Reworking a nanobody against a SunI-like PH domain

A helix lined with charged side chains is an awkward surface to grip. The target here, the sublancin immunity protein SunI-like PH domain-containing protein from Salipaludibacillus, offers such a helix, where arginines and glutamates alternate with a few apolar residues. Beside it runs a strand with an exposed backbone edge and charges of its own. A binder has to cover the greasy patches, pair with the strand, and avoid setting like charges against each other. The structures and the changes in binding described here are all computed, by a model that judges predicted interfaces, and none has been measured.

Target sequence: MLNVSVRTVADNLVVQWQMASIKIPMKDIIDVRQTEQNNYQGSKKLIRIGSYSGTESCLQITTYSLCYRLQCPHLDEIEGMVVTSMRERVERR

The binder is a nanobody, numbered sequentially along the chain shown.

Starting binder sequence: QVQLQESGGGLVQPGGSLRLSCAASGFTFSVNLWGWFRQAPGKEREFVAASSYIAGSTNYADSVKGRFTISTDNAKNTVYLQMNSLNSGDTAVYYCAADIGRVGVSNSESDYRYWGQGTQVTVSS

In the starting model, the binder's CDR1 and CDR2 loops meet the target helix. F29 packs on G80, the backbone of V31 hydrogen-bonds to R87, Y53 packs on R87 and E91 and hydrogen-bonds to E91, and I54 packs on M86, R87 and V90. N74, in the framework, also hydrogen-bonds to R87. CDR3 runs along the strand: G101 and V103 pair backbone to backbone with V32 and I30, I100 packs on V83, and R113 forms a salt bridge with E79. One feature looks unfavorable, the binder's D99 lying close to the target's D31. This design is the first reference, and each step edits the current reference.

Step 1 combines V31M in CDR1 with Y53L in CDR2. The V31M/Y53L variant is predicted to bind the target worse, so the reference stays. V31 gives up its backbone hydrogen bond to R87, and M31 only grazes that residue. L53 lightly touches R87 and V90, where Y53 had packed on R87 and E91 and hydrogen-bonded to E91. The binder's R102 also ends up near R33, a like charge. A looser hold on R87 from two positions at once is a plausible reason, but the pair does not show which edit matters more.

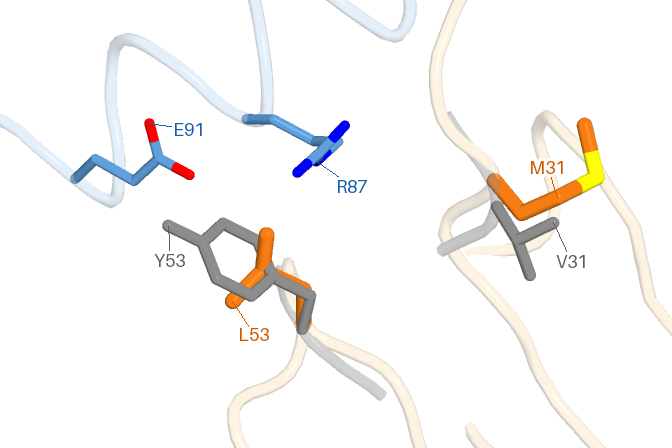
Close-up of Y53L and V31M, with the old side chains gray, the new ones orange, and target residues R87 and E91 blue. Throughout, dashed lines are the polar contacts of just the one model drawn; the discussion ignores those that don't recur across predictions.

Step 2 combines S30P in CDR1 with Y53F in CDR2. Together, S30P and Y53F seem to enhance the predicted affinity, and this variant becomes the reference. S30 only skims R87, while P30 packs on it. F53 keeps the packing on R87 and E91 and adds V90, though the hydrogen bond to E91 goes with the hydroxyl. Phenylalanine is less polar than tyrosine, which may suit a spot beside V90. The two edits arrive together, so neither can claim the gain.

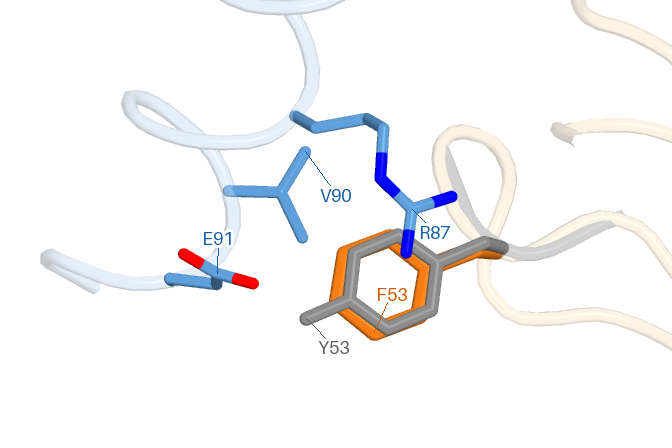
Close-up of Y53F beside target residues R87, V90 and E91.

Step 3 combines G101D and R102K, both in CDR3. The variant's predicted affinity for the target is far lower, and the reference stays. In the reference, G101 pairs through its backbone with V32, and R102 lies lightly against I30 to R33. The model does not settle on a trustworthy arrangement for the new side chains, so their contacts cannot be read. Since lysine keeps arginine's positive charge, the more drastic change is at 101, where an acidic side chain appears in a region that includes D31; that may be part of the cost.

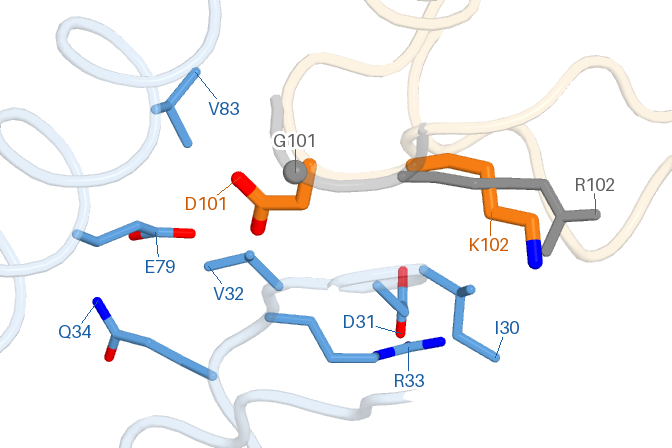
Close-up of G101D and R102K, with target residues I30, D31, V32, R33, Q34, E79 and V83.

Step 4 combines I100V and V103I, again in CDR3. The predicted effect on binding is strongly negative, and the reference stays. I100 packs on V83, whereas the shorter V100 just brushes E79 and V83. I103 keeps the backbone pairing with I30 and the packing on it, and reaches M86 as well. One position loses contact and the other gains some, so the contacts alone do not account for so large a drop.

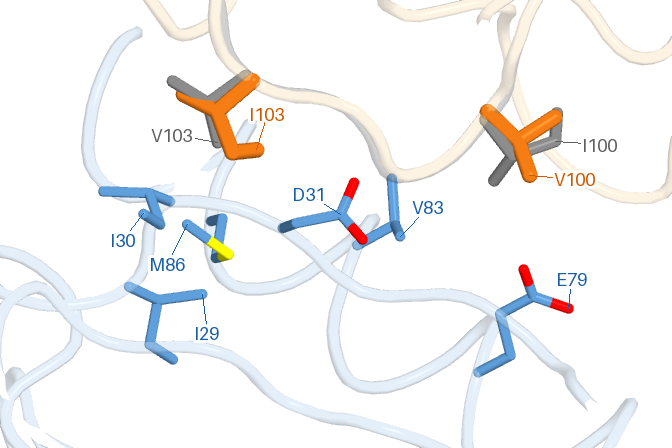
Close-up of V103I and I100V, with target residues I29, I30, D31, E79, V83 and M86.

Step 5 makes a single edit in CDR1, F29S. F29S is predicted to strengthen binding to the target, and it is carried forward into the reference. The phenylalanine packs on G80, while the serine makes only light contact with G80, V83 and T84. Less contact goes with better predicted binding here, perhaps because a large aromatic ring is too bulky for this spot. As the edit stands alone, the gain belongs to it.

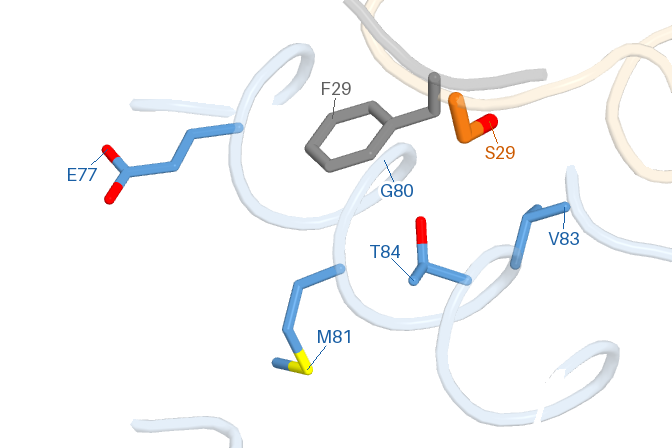
Close-up of F29S, with target residues E77, G80, M81, V83 and T84.

Step 6 combines D99G and V103I in CDR3. Versus the reference, this variant is probably a much weaker binder, by prediction, and it is set aside. D99G removes the like charge near D31, and the binder's D111 gains a salt bridge with R33. Against that, I103 packs on I30, D31 and M86 but loses its backbone pairing with I30, I100 no longer packs on V83, and I54 no longer packs on V90. The larger isoleucine may fit poorly against the strand, though D99G could also contribute.

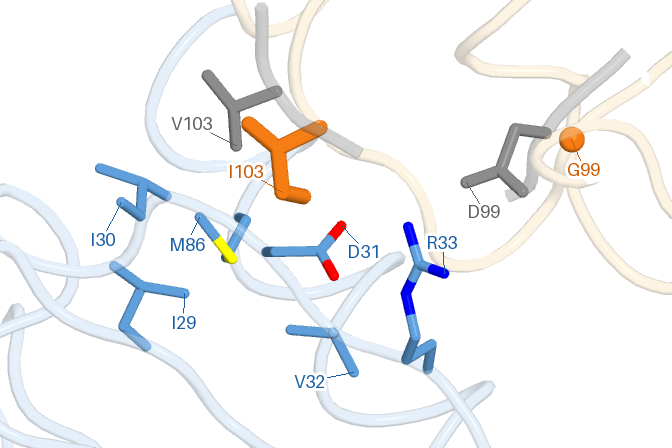
Close-up of V103I and D99G, with target residues I29, I30, D31, V32, R33 and M86.

Step 7 combines S29D in CDR1 with F53I in CDR2. The S29D/F53I variant is predicted to bind the target far worse, and the reference stays. D29 touches only G80, and I53 packs on R87 but no longer on V90 or E91. I54 loses its packing on V90 as well. An acidic side chain may be unwelcome near a helix that carries D76 and E79, but the loss at 53 cannot be separated from it.

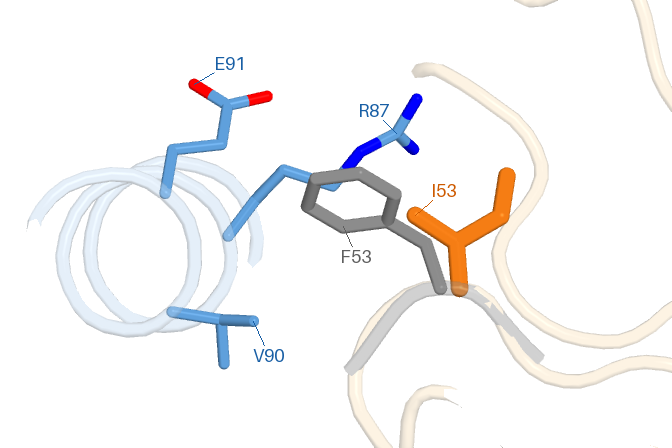
Close-up of F53I, with target residues R87, V90 and E91.

Step 8 combines S29G in CDR1 with R113H in CDR3. Together these edits seem to diminish the predicted affinity sharply, and the reference stays. G29 keeps only a light touch on G80. R113, which in this reference merely grazes Q34, gives way to a histidine with no lasting contact. I100 even picks up packing on E79. These are small changes, and they do not explain the size of the drop.

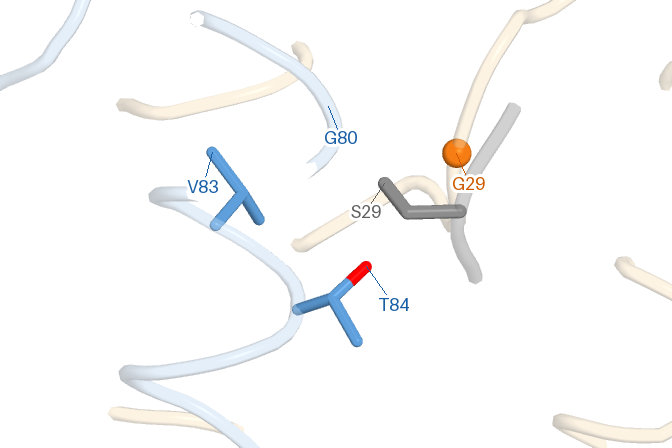
Close-up of S29G, with target residues G80, V83 and T84.

Step 9 combines I54Q in CDR2 with R113Y in CDR3. The variant's predicted affinity falls a long way, and the reference stays. I54 packs on M86, R87 and V90, and R113 only skims Q34. No reliable placement emerges for either replacement, so the new contacts remain unknown. A polar glutamine is a poor match for apolar M86 and V90, which is a likely part of the loss, though R113Y is not ruled out.

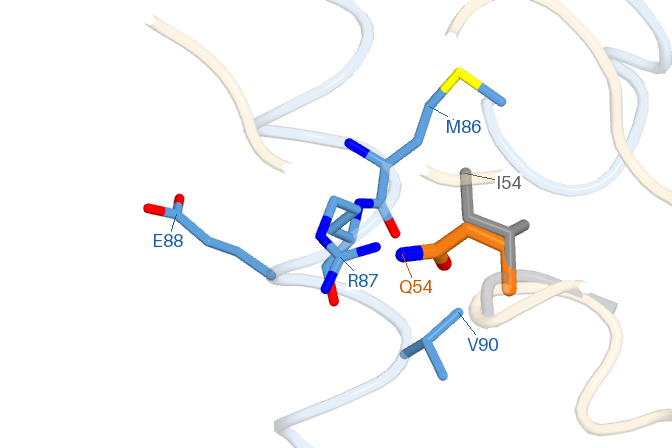
Close-up of I54Q laid onto the earlier design's pose, with target residues M86, R87, E88 and V90.

Step 10 combines F53L in CDR2 with D111S in CDR3. The predicted effect on binding is neutral, and the reference stays. L53 lies only lightly on R87 and V90, where F53 packs on both and on E91, and I54 loses V90. I100 gains packing on E79, which may offset some of this. Neither D111 nor S111 has a lasting contact with the target.

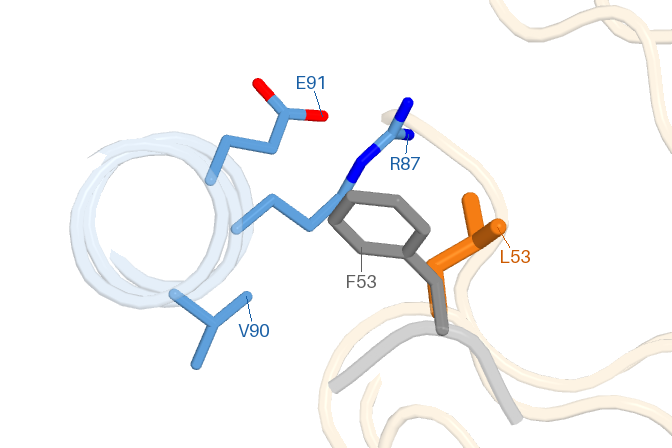
Close-up of F53L, with target residues R87, V90 and E91.

Step 11 combines T28S in CDR1 with I100V in CDR3. These edits are predicted to leave binding to the target unchanged, and the reference stays. S28 grazes D76 and G80 just as T28 does, and V100 packs on V83 just as I100 does. Both swaps are conservative, which fits the result. The same I100V edit sits in the much weaker variant of step 4, so suspicion there shifts toward V103I, without proof, because the reference has changed since.

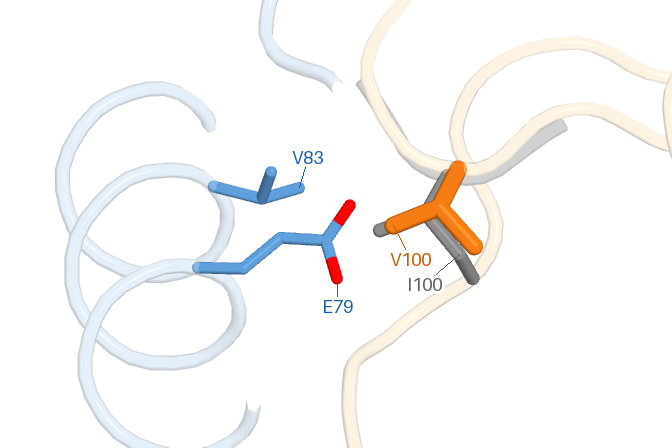
Close-up of I100V, with target residues E79 and V83.

Step 12 combines S29N in CDR1 with G101L in CDR3. Versus the reference, the variant is predicted to be much the weaker binder, and it is not kept. N29 has no lasting contact with the target. L101 packs on V83, but the backbone pairing between G101 and V32 is gone, and so is the hydrogen bond from N74 to R87. The lost pairing with the strand is a plausible main cost, although S29N may add to it.

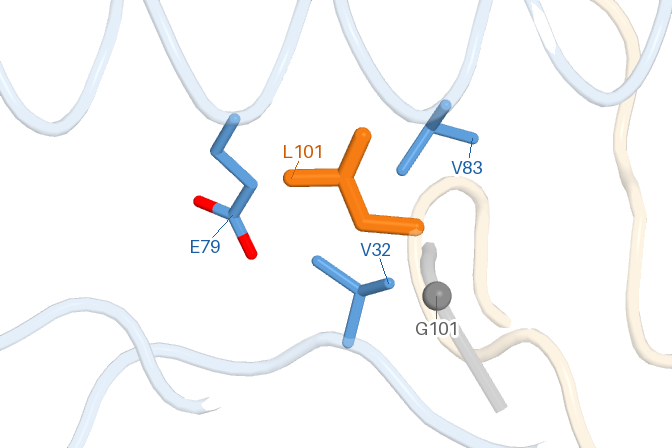
Close-up of G101L, with target residues V32, E79 and V83.

Step 13 combines S29T and P30A, neighbors in CDR1. The S29T/P30A variant is predicted to bind the target about as well, and the reference stays. T29 packs on V83 and hydrogen-bonds to T84, where S29 makes only light contacts. A30 is smaller than P30 and merely touches R87. The gain at one position may balance the loss at the other.

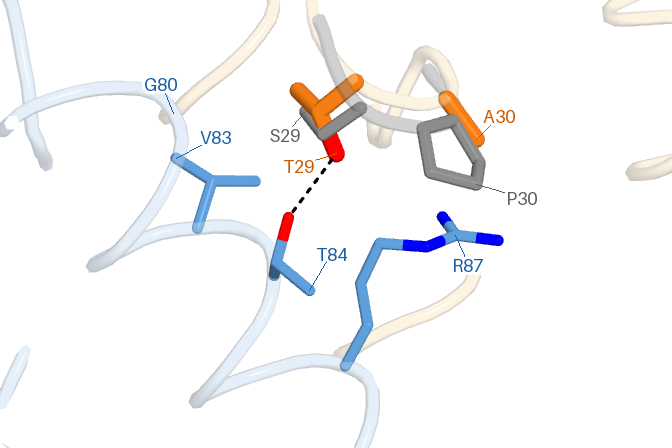
Close-up of S29T and P30A, with target residues G80, V83, T84 and R87.

Step 14 combines F53V and I54W in CDR2. Together they seem to diminish the predicted affinity severely, and the reference stays. V53 only brushes R87 and V90. W54 still packs on M86 and V90 but no longer on R87, although N74 now packs there. Tryptophan is much larger than isoleucine and may not fit the same space, but the pair leaves the share of each edit open.

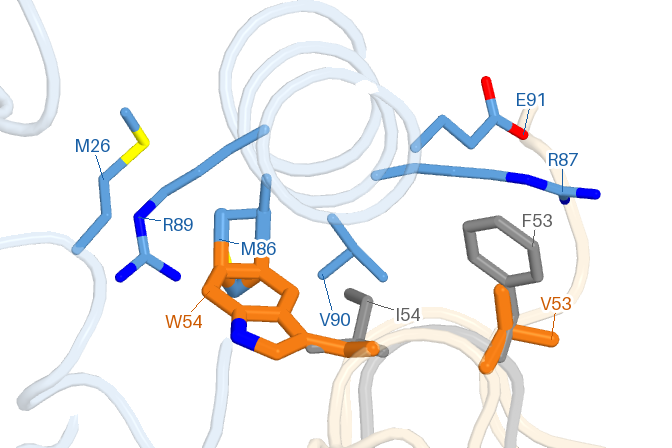
Close-up of I54W and F53V, with target residues M26, M86, R87, R89, V90 and E91.

Step 15 combines P30L in CDR1 with F53P in CDR2. The variant's predicted affinity is far lower, and the reference stays. L30 packs on R87 as P30 does, and N32 gains a hydrogen bond to R87. P53, however, just touches R87 and loses V90 and E91. Lost packing at 53 may matter, yet L53 gives up similar contacts in step 10 at no predicted cost, so the explanation is incomplete.

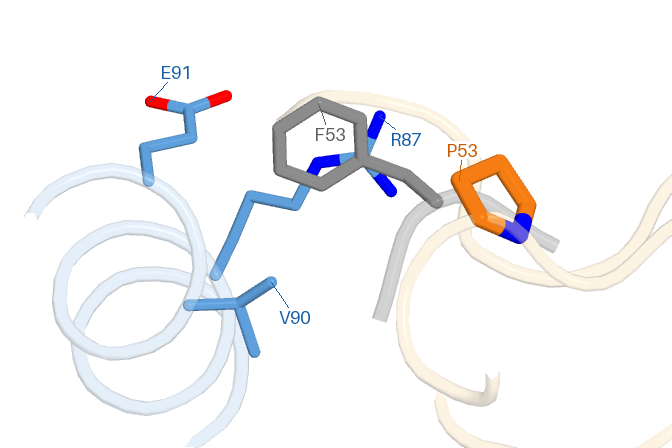
Close-up of F53P, with target residues R87, V90 and E91.

Step 16 combines D99S and I100L in CDR3. The predicted effect on binding is positive, and this variant becomes the reference. D99 lies near D31, like charge to like, whereas S99 is neutral and makes no lasting contact. L100 packs on E79 as well as V83. Elsewhere, the side chains of T28 and R113 hydrogen-bond to the backbone of D76 and Q34, and the backbone of R102 bonds to D31. Relief of the repulsion is a reasonable inference, but the credit is shared with I100L.

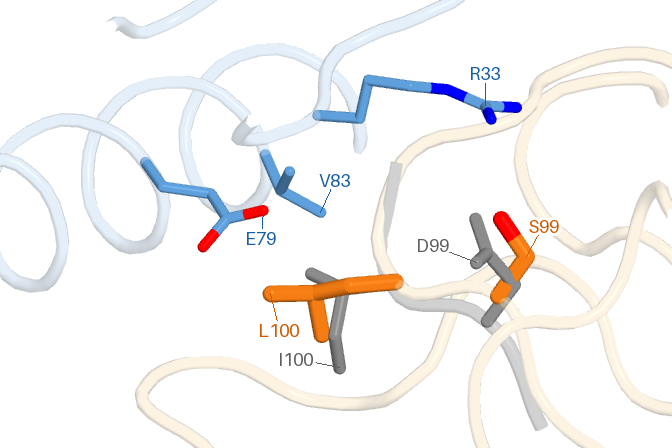
Close-up of I100L and D99S, with target residues R33, E79 and V83.

Step 17 makes a single edit in CDR1, P30M. P30M is predicted to leave binding to the target unchanged, and the reference stays. M30 packs on R87 as P30 does. L100 loses its packing on V83, and R113 loses its bond to the backbone of Q34, with no predicted penalty. Both side chains are apolar, which may be why they are interchangeable here.

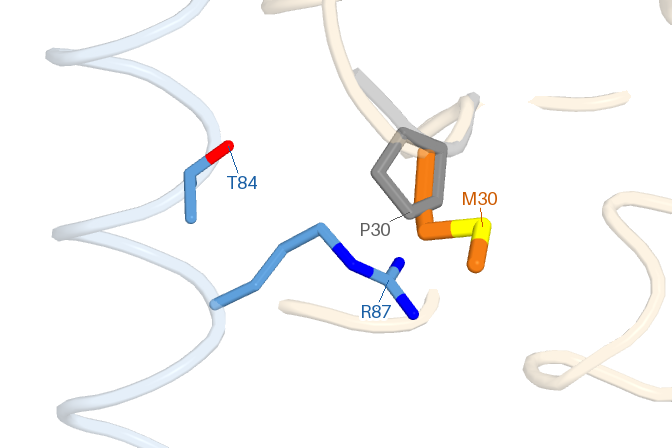
Close-up of P30M, with target residues T84 and R87.

Step 18 combines G104H and R113W in CDR3. Versus the reference, this variant is probably an equally good binder, by prediction, and the reference stays. G104 barely meets I30, while H104 packs on it and hydrogen-bonds to the target's Y64. W113 packs on R33 but gives up the bond to the backbone of Q34, and T28 trades its bond to D76 for one to E79. Gains and losses may simply cancel.

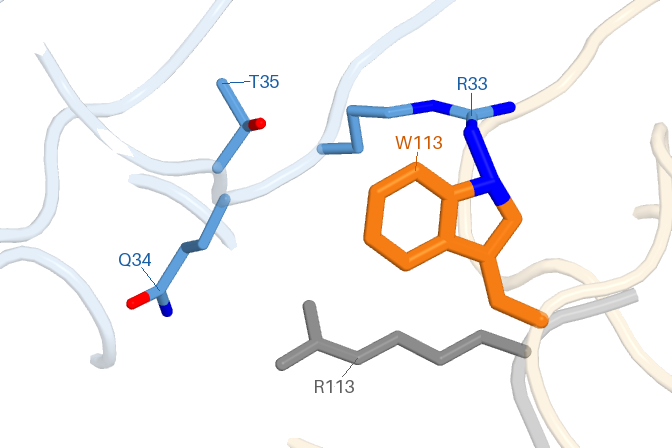
Close-up of R113W, with target residues R33, Q34 and T35.

Step 19 makes a single edit in CDR1, S29Y. The S29Y variant is predicted to bind the target worse, and the reference stays. Y29 packs on G80 and V83, the same residues that S29 meets, but T28 loses both its packing on D76 and its bond to that residue's backbone. The bulk of the ring may disturb its neighbor, in keeping with the benefit of removing F29 in step 5.

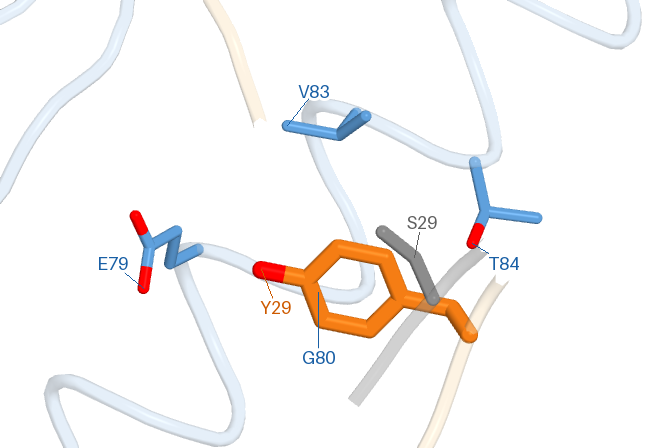
Close-up of S29Y, with target residues E79, G80, V83 and T84.

The overall best is therefore the variant from step 16, which carries F29S, S30P, Y53F, D99S and I100L. It is predicted to bind far better than the starting design, and its modelled interface is a confident one.

Final binder sequence: QVQLQESGGGLVQPGGSLRLSCAASGFTSPVNLWGWFRQAPGKEREFVAASSFIAGSTNYADSVKGRFTISTDNAKNTVYLQMNSLNSGDTAVYYCAASLGRVGVSNSESDYRYWGQGTQVTVSS

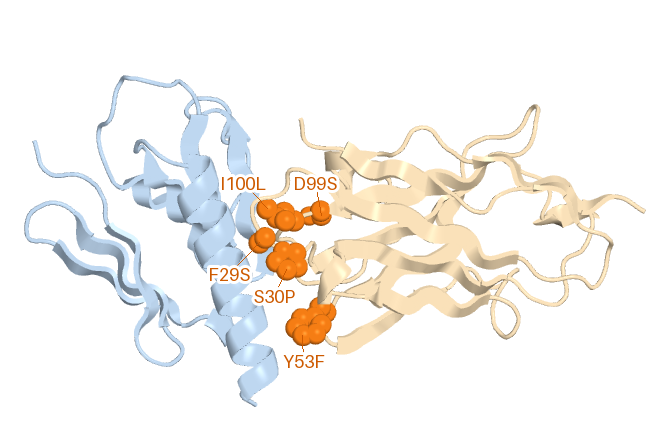
The whole final complex, with the target pale blue, the binder pale orange, and the side chains that differ from the start shown as orange spheres.

What does this target want from a binder? On the helix, the predictions favor apolar side chains around R87 and V90. I54 is best left as a mid-sized apolar residue, since both glutamine and tryptophan there accompany large predicted losses, each alongside another edit. Phenylalanine serves well at 53. Leucine is tolerated in one pairing, while isoleucine, valine and proline appear only in much weaker variants. Position 30 is more forgiving: proline packs on R87, and methionine does equally well on its own.

Position 29 favors a small side chain. Serine is the best supported, threonine is tolerated alongside P30A, and a large aromatic ring is the clearest thing to avoid, because two single edits point the same way. Aspartate, asparagine and glycine also look doubtful there, though only in combination with other edits.

Along the strand, the backbone does much of the work. The predictions favor keeping G101, which pairs with V32, and V103, which pairs with I30; every variant that changes either one is much weaker, always with a second edit present. Position 100 needs an apolar side chain to meet V83, and leucine is the version carried in the best design. At 99, a neutral serine avoids placing an acid beside D31, but glycine appears in a poor variant, so neutrality alone is no guarantee. Position 113 is less clear, since tryptophan is tolerated there while histidine and tyrosine appear only in weak pairs.